# Tuning a minibinder against an archaeal phosphomethylpyrimidine kinase

The target is phosphomethylpyrimidine kinase / phosphomethylpyrimidine phosphate kinase from Archaea.

Target sequence: MTGTAPDPQTPPYALTIASSDSGGGAGIQADLKTMTRLGVYGGSVIVAATAQNTRGVEGSHVLPTESIRAQYEAVADDFDIAAVKLGMLATVEAVETVADCLADYDGPVVLDPVMVATSGDRLLDEDAVDAYDALFAQATLVTPNADEAEALTGVFPDSPAPVSEAADWFFDRGADAVLLKGGHVATDGDTVVDTLVTSTETTTFVNPRIDATATHGSGCTLSSAVTARLARGDDLTDAVRHGIEFTRATLAEPADVGEGAGSVNHLVGVGDGWTPDES

Starting binder, 67 residues: SISDEVLEAFEELKANNAQELELSYEDGNYYGIYYYKKGDKIIIYIFRKEGDNYEITVKKLPLEDLQ

Computed backbone of the complex, before any changes:
């Protein structure tokens, strides 16, 4: 029940390490909005600043690795980081820097393996995949969608055996768990299937498909929601369940802002259980 | 409607003569735990249904770890 959020005076702290979306629908903006909505104090390490709105990306600027490291060290020196979310990291150099920063971090790490940057750059070649090995080894959870899973593993996770095969690729690289999002596109068209795989168990989440056109930020929202729930002390399956529930709510009542493709709505449910003073 | 994933899970349970450990059904919501032995392992299915949303957990445990 979302009404049992942490004490707002002493919230847990979670960190997102990703790129900025100036439009606010995705990137660290989506991450911070999601963390706040779920009762978690969010901080960020900005890897790249994008000039982005609902119609597209007009530019991006990757920060120097010294600046990325300095941001992380400032946060790590002052805050007890209860969970970390990794999003779009832009370059091999940034990936390696982040892996170095996290070498001594022993809390939960949720890795969203974004394979196509909003600037059009791809991290799919062998050098990019090799750079991610250190991050996979640190990941409590990797959250690829079906296309990302196929690009990384060579296996499209459209049924139980391919799901297990794709998950093994990540386990071989040291990840503790994998959330494979979607991939059952030919199942019946009425449902969405997400599969959480660990070494000892598989949980399949089967939910009605939401016919949404405003999906910008949904991947960032899901991974950051799971991160926030882990920061609150949920076990992994509960964190994923709550993350899916929140993300689905943001899709069902999309934000009607901007003139381009719509975004998920991080304001969903604001005011539920809140009543203004009528005097 | 019941998805293919849910139907396949119940067919697997039926095919293996799974035993019911816990069942709760109220107002369209469902929680169930089933198990069966397969080789040297215990296979546990946990079903959770809330409205139209389903969750199916499958655990595989060594026989010496009966829970």
């Amino acid at each position: 029940m979302t009404g049992t959020a942490p004490d707002p005076q002493t919230p847990p702290y979670a960190l997102t390490i990703a790129s900025s979306d100036s439009g606010g629908g995705a990137g660290i903006q989506a991450d911070l909005k999601t963390m706040t909505r779920l009762g978690v104090y969010g901080g960020s390490v900005i890897v790249a600043a994008t000039a982005q709105n609902t119609r597209g990306v007009e530019g991006s600027h990757v920060l120097p690795t010294e600046s990325i490291r300095a941001q992380y060290e400032a946060v790590a020196d002052d805050f007890d980081i209860a969970a970390v979310k990794l999003g779009m990291l832009a370059t091999v150099e940034a990936v390696e820097t982040v892996a170095d920063c996290l070498a001594d971090y022993d809390g939960p790490v949720v890795l969203d393996p974004v394979m196509v940057a909003t600037s059009g750059d791809r991290l799919l070649d062998e050098d990019a995949v090799d750079a991610y090995d250190a991050l996979f080894a640190q990941a409590t959870l990797v959250t690829p969608n079906a296309d990302e899973a196929e690009a990384l593993t060579g296996v499209f996770p459209d049924s139980p055996a391919p799901v297990s095969e794709a998950a093994d690729w990540f386990f071989d690289r040291g990840a503790d768990a994998v959330l494979l999002k979607g991939g059952h596109v030919a199942t019946d068209g009425d449902t969405v299937v997400d599969t959480l795989v660990t070494s000892t168990e598989t949980t399949t989440f089967v939910n009605p498909r939401i016919d949404a056109t405003a999906t910008h930020g949904s991947g960032c929202t899901l991974s950051s929601a799971v991160t926030a729930r882990l920061a609150r002390g949920d076990d992994l399956t509960d964190a994923v369940r709550h993350g899916i529930e929140f993300t689905r709510a943001t899709l069902a009542e999309p934000a009607d802002v901007g003139e381009g493709a719509g975004s998920v709505n991080h304001l969903v449910g604001v005011g539920d259980g809140w009543t203004p003073d009528e005097s | 409607s019941i998805s293919d994933e849910v139907l396949e899970a119940f067919e697997e349970l039926k095919a293996n003569n799974a035993q019911e450990l816990e069942l709760s059904y109220e107002d369209g919501n469902y929680y169930g735990i089933y198990y069966y032995k397969k080789g040297d392992k215990i296979i546990i299915y946990i079903f959770r249904k809330e409205g139209d949303n389903y969750e199916i957990t499958v655990k595989k445990l060594p026989l010496e770890d009966l829970q």

All structures and outcomes here are computed predictions, and none has been confirmed by experiment.

## The strand pairing around target Val206 and Asn207

The first candidate makes two changes in the binder's fourth strand, Asn53→Ile and Tyr54→Met. Asn53 rests against target Asn207, and Tyr54 shares a backbone hydrogen bond with target Val206.

The pair is predicted to be tolerated, without a gain, so the starting design remains the running best. Ile53 still meets target Asn207, and Met54 keeps the backbone bond. Strands pair through main-chain atoms, which probably lets this bond survive a different side chain.

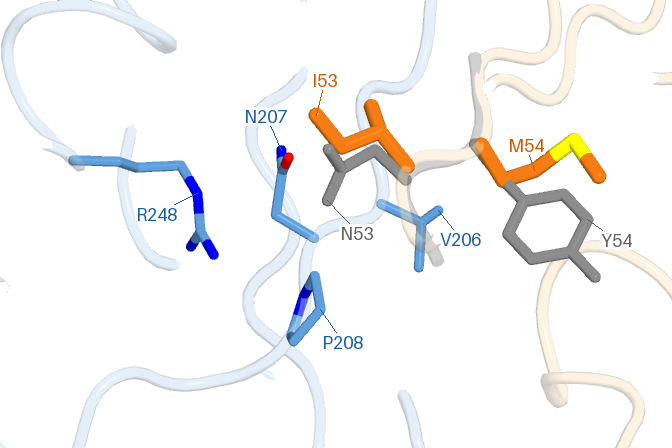
Asn53→Ile and Tyr54→Met near target Val206, Asn207 and Pro208, with old side chains in gray, new ones in orange and target residues in blue. Each close-up shows one of several predicted models, with close polar atoms joined by dashes; some don't hold up in repeat predictions, and the text doesn't count them.

Next come Asn53→Ser and Val58→Lys, toward opposite ends of that strand. Asn53 touches target Asn207, while Val58 pairs its backbone with target Thr202.

The modelled interface is about as good as before, and neither change is kept. Ser53 forms a hydrogen bond to target Asn207, Lys58 preserves the pairing, and binder Tyr54 picks up contact with target Val206. A new hydrogen bond need not bring a net gain, since polar groups give up water to make it.

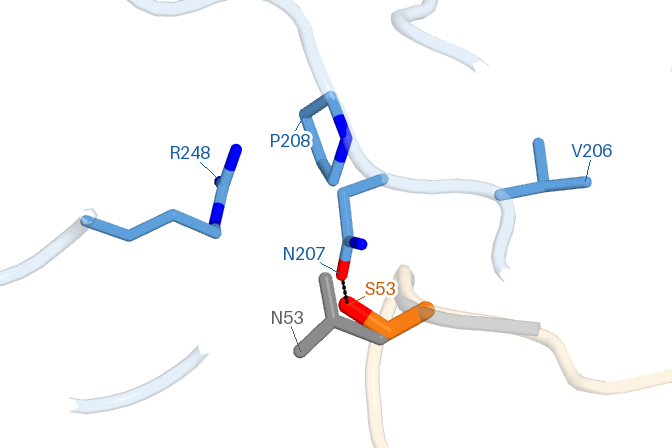
Asn53→Ser beside target Val206, Asn207, Pro208 and Arg248.

Another candidate combines Glu5→Ser with Asn53→Arg, again replacing the neighbor of target Asn207. Glu5, in the binder's first helix, hydrogen-bonds to target His184 and lies against that residue, Val193 and Val206.

The calculation has no real preference, so the running best stands. Arg53 stays against target Asn207 and adds a salt bridge to target Glu245, while the short Ser5 only grazes target Val193 and Thr204. A gain at one site may offset a loss at the other, or both may matter little.

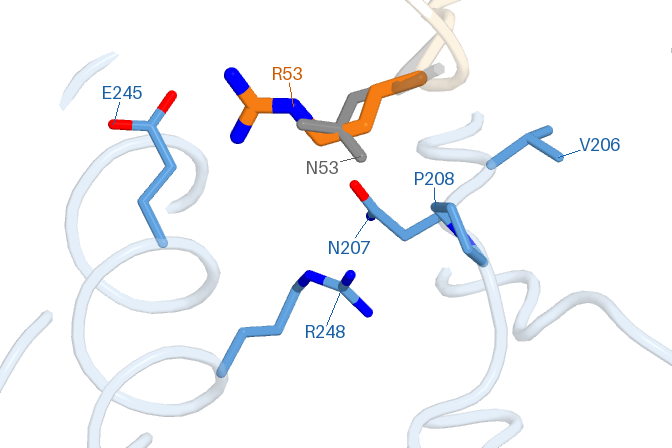
Asn53→Arg with target Asn207, Glu245 and their neighbors.

## The middle of the strand and target Arg241

Glu55→Leu alters a fourth-strand residue that lies against target Thr203 and Phe205 and forms a salt bridge with Arg241, on a target helix.

This candidate is predicted to bind worse and is dropped. Leu55 touches target Phe205 and Arg241, but the salt bridge and the Thr203 contact are gone. Nonpolar contact apparently cannot replace a negative charge beside this arginine.

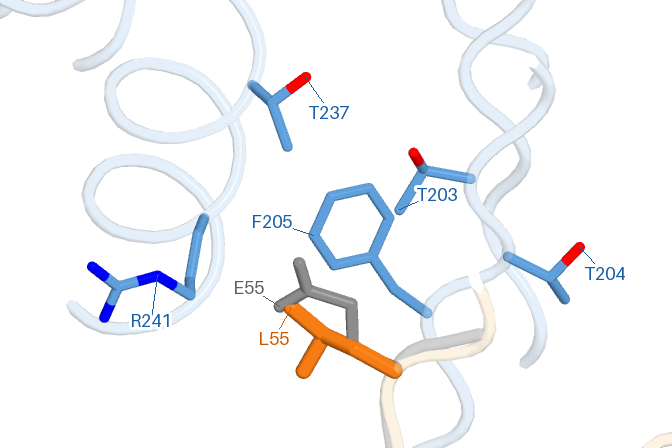
Glu55→Leu among target Thr203, Phe205, Thr237 and Arg241.

Further along the strand, Val58→Ile slightly enlarges the residue whose backbone bonds to target Thr202.

The change is predicted to be tolerated but is not carried forward. Ile58 makes the same bond and finds no new partner. Both side chains are beta-branched and suit a strand, so the extra carbon probably has little to add.

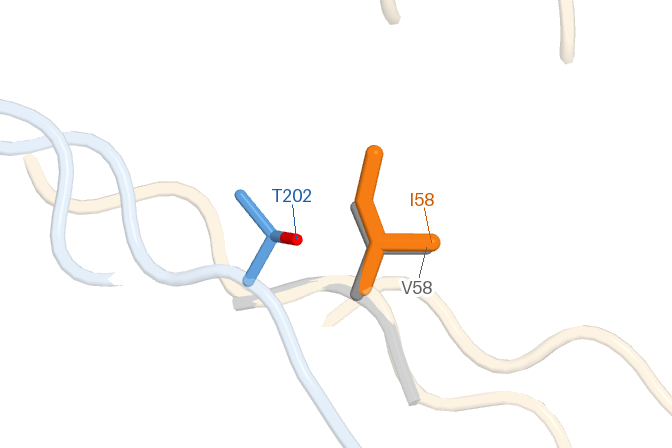
Val58→Ile opposite target Thr202.

Glu55→Lys and Lys59→Leu are tried together. Glu55 is the salt-bridge partner of target Arg241, and Lys59, on the same binder strand, leans on target Glu201.

The modelled interface deteriorates sharply, and the pair is discarded. The binder can no longer be placed reliably, so there are no new contacts to interpret. Repulsion between Lys55 and target Arg241 is a plausible cause, though removing the positive charge near target Glu201 could contribute.

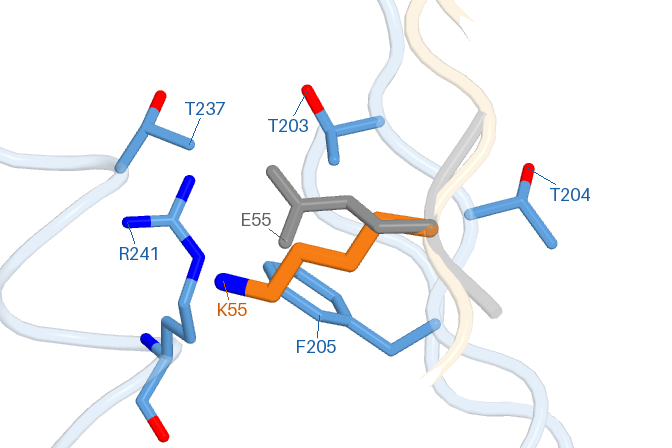
Glu55→Lys, laid onto the earlier design's pose, near target Thr203, Phe205 and Arg241.

The following candidate pairs Glu5→Asp with Glu55→Lys. It shortens the helix residue that touches target His184, Val193 and Val206, and reverses the charge facing target Arg241.

It is strongly disfavored by the calculation, with no trustworthy binding geometry, and the starting design stays in place. Neither candidate isolates Lys55, but it is the change they share. Together with the leucine result, that suggests position 55 needs its acid.

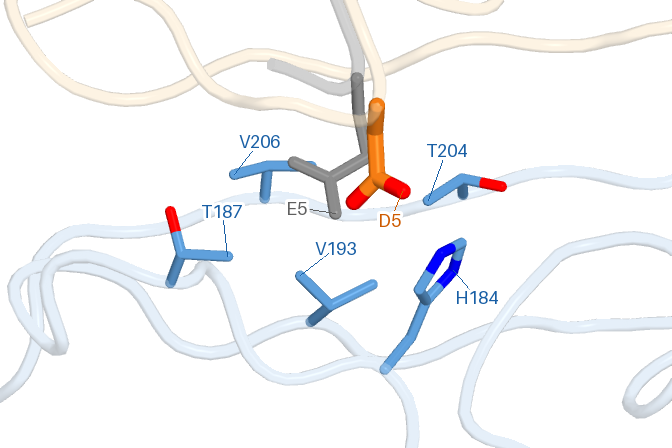
Glu5→Asp with target His184, Val193, Thr204 and Val206.

## The surface around target Val206 and Pro208

Glu5→Arg reverses the charge of the helix residue bonded to target His184. It comes with Asp52→Val, in the binder loop that touches target Pro208.

Predicted binding is essentially unchanged, and neither change is adopted. Arg5 retains only the contact with target Val193, and Val52 still sits against target Pro208. As with serine at position 5, the hydrogen bond to target His184 looks dispensable.

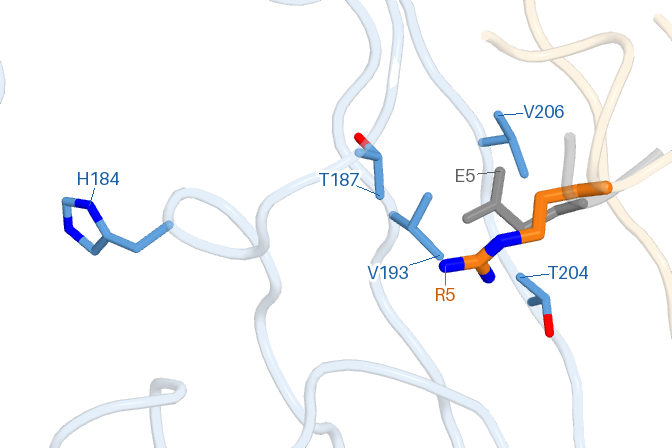
Glu5→Arg near target His184, Thr187, Val193 and Val206.

Tyr54→Trp puts a larger aromatic ring on the strand residue that pairs with the backbone of target Val206.

The modelled interface improves, and this candidate becomes the running best. Trp54 makes the same backbone bond, so the contacts do not explain the gain. The indole might cover more surface or steady the strand, but that is conjecture.

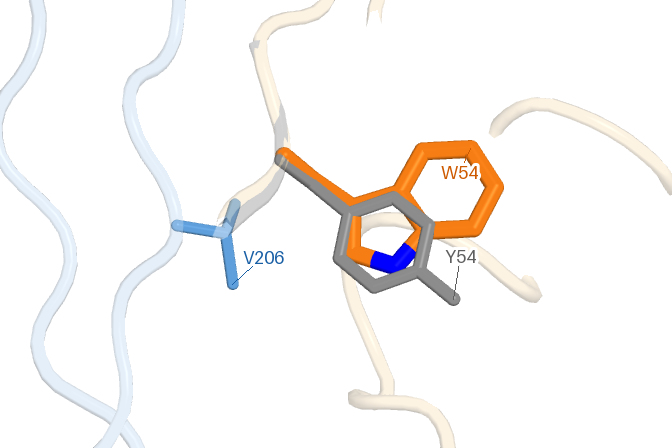
Tyr54→Trp next to target Val206.

On the Trp54 design, Arg48→Asp changes a residue in the binder's third strand whose positive charge sits close to target Arg241.

The calculation is indifferent, and Arg48 stays. Asp48 makes no consistent contact with the target. The like-charge pairing is gone, but aspartate is probably too short to turn it into a salt bridge, and the original repulsion may cost little.

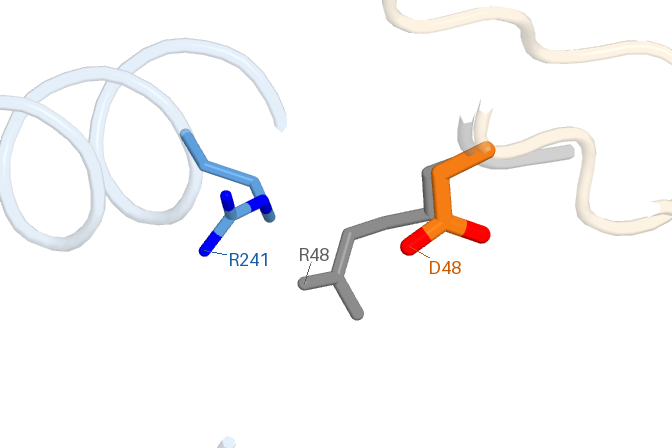
Arg48→Asp and target Arg241.

Asp52→Pro replaces the binder loop residue lying against target Pro208.

Proline is predicted to be tolerated, leaving the running best as it is. Pro52 keeps the same contact, as valine did, which suggests that this contact does not depend on a charge or on one particular shape.

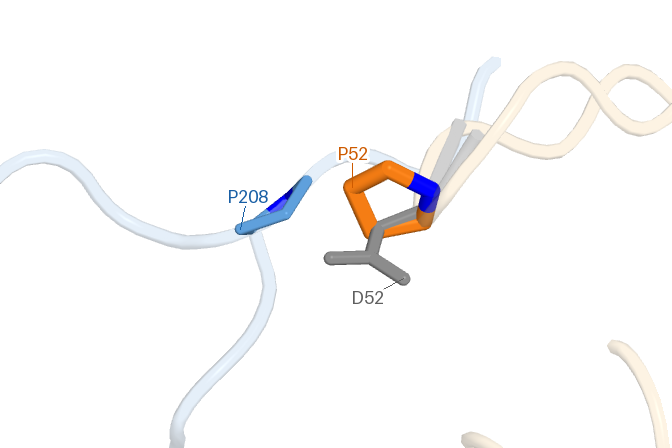
Asp52→Pro beside target Pro208.

Asp52→Ser is then combined with Trp54→Tyr, which restores the original ring. Asp52 contacts target Pro208, and Trp54 is backbone-bonded to target Val206.

The combination is predicted to be damaging and is set aside. Both positions keep those contacts; elsewhere, binder Lys60 gains a backbone bond to target Thr200 and binder Glu55 loses touch with target Thr203. Losing tryptophan is the likelier cause, given its effect alone and the tolerance of position 52, although serine is not tested separately.

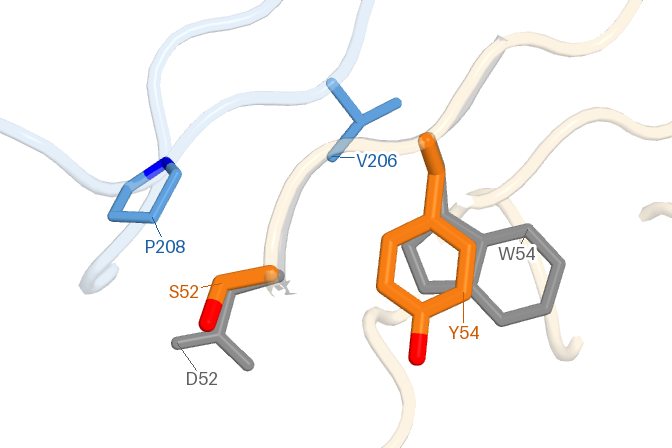
Trp54→Tyr and Asp52→Ser with target Val206 and Pro208.

## The strand near target Glu201 and the binder's first helix

Thr57→Tyr changes a fourth-strand residue that hydrogen-bonds to target Thr203 and touches target Glu201.

The calculation disfavors it, so threonine is retained. Tyr57 touches and hydrogen-bonds to target Glu201, but the bond to target Thr203 is lost. Threonine holds its hydroxyl close to the backbone, which probably suits a partner directly across the strand pair, whereas tyrosine carries it much farther out.

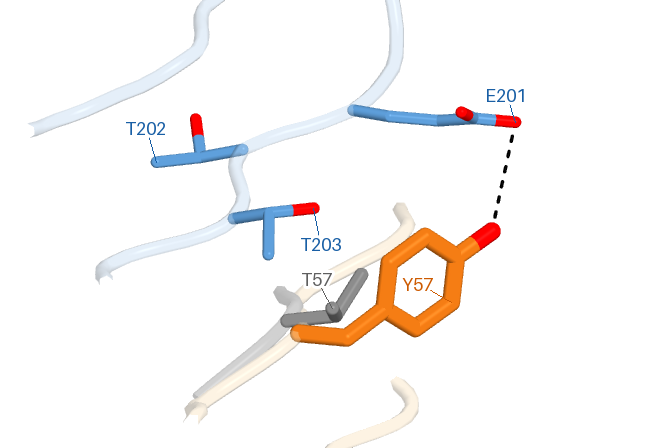
Thr57→Tyr across from target Glu201, Thr202 and Thr203.

Glu5→Pro and Asn53→Ser arrive together. In the running best, Glu5 touches only target Val193, and Asn53 rests on target Asn207.

This candidate is predicted to bind better, and both changes join Trp54 in the new running best. Pro5 nestles against target Val193, Thr204 and Val206, while Ser53 hydrogen-bonds to target Asn207. Binder Ile2 also gains contact with target Asp158, and Trp54 with target Val206.

Proline is often accommodated in a helix's first turn, and its nonpolar ring plausibly suits this valine-rich patch. Ser53 made the same bond earlier without a net gain, but in different company, so neither change can take sole credit.

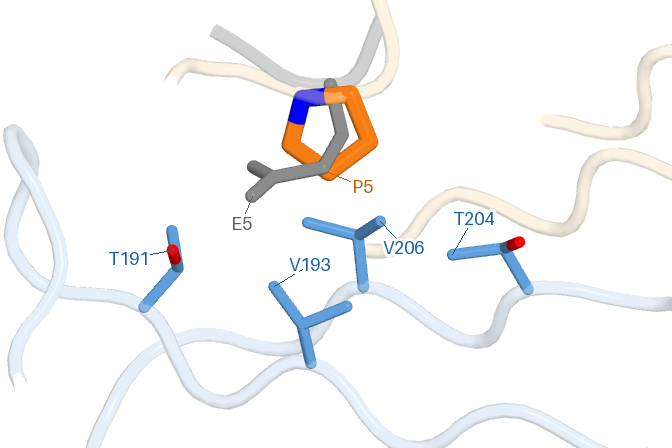
Glu5→Pro with target Thr191, Val193, Thr204 and Val206.

Lys60→Arg swaps one positive side chain for another at the far end of the fourth strand, where Lys60 now only brushes target Thr200.

The modelled interface holds level, and lysine stays. Arg60 has the same marginal contact, so this side chain probably lies too far toward the edge for the swap to matter.

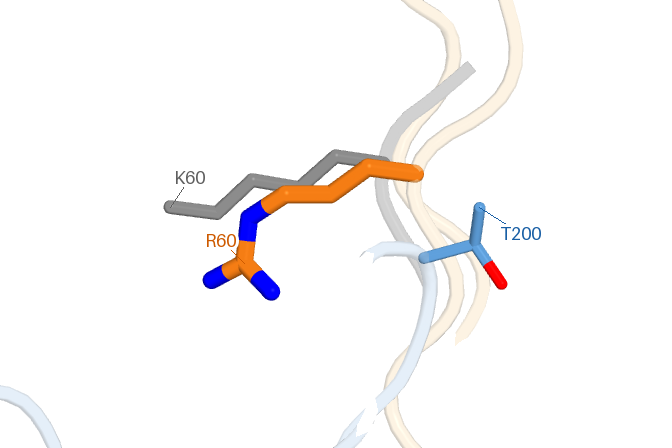
Lys60→Arg near target Thr200.

In the first helix, Glu8→Met replaces an acid that only just reaches target Pro160.

The change is predicted to be neutral and is not adopted. Met8 makes fuller contact with target Pro160, a reasonable nonpolar match, but perhaps one too small or exposed to count.

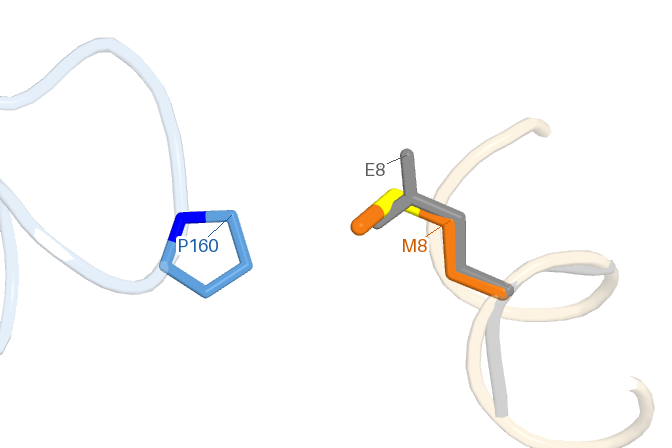
Glu8→Met beside target Pro160.

## The whole interface

The best design overall carries Glu5→Pro, Asn53→Ser and Tyr54→Trp. It is predicted to bind better than the start, and its interface is modelled with confidence.

Final sequence: SISDPVLEAFEELKANNAQELELSYEDGNYYGIYYYKKGDKIIIYIFRKEGDSWEITVKKLPLEDLQ

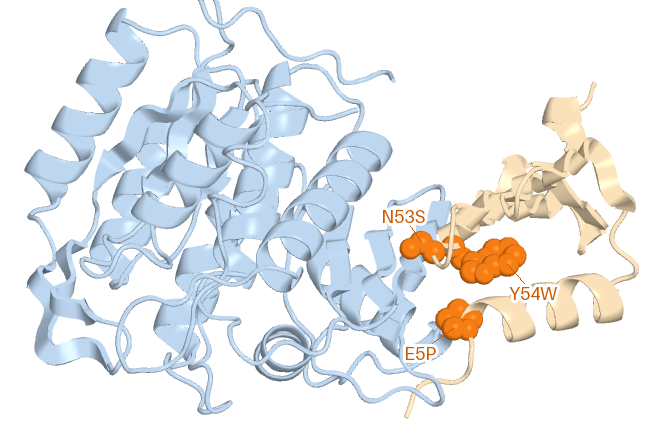
The final complex, with the target in pale blue, the binder in pale orange and side chains that differ from the start as orange spheres.

The predictions favor a binder strand running along the target's strand, with binder positions 54, 56 and 58 backbone-bonded to target Val206, Thr204 and Thr202. On that frame they prefer tryptophan at 54, glutamate at 55 facing target Arg241, and threonine at 57 bonded to target Thr203. Binder Lys59 adds a salt bridge to target Glu201, though its value is never isolated.

They also favor the combination of a compact proline at 5, against target Val193 and Val206, and a small hydrogen-bonding serine at 53. In that design, binder Ser1 and Ile2 lie along the target loop from Val185 to Asp188.

Binder positions 8, 48, 52, 58 and 60 accept substitutions without predicted benefit. The things to avoid are a bulky ring at 57, a return to tyrosine at 54, and loss of the acid at 55, above all its replacement by a positive charge.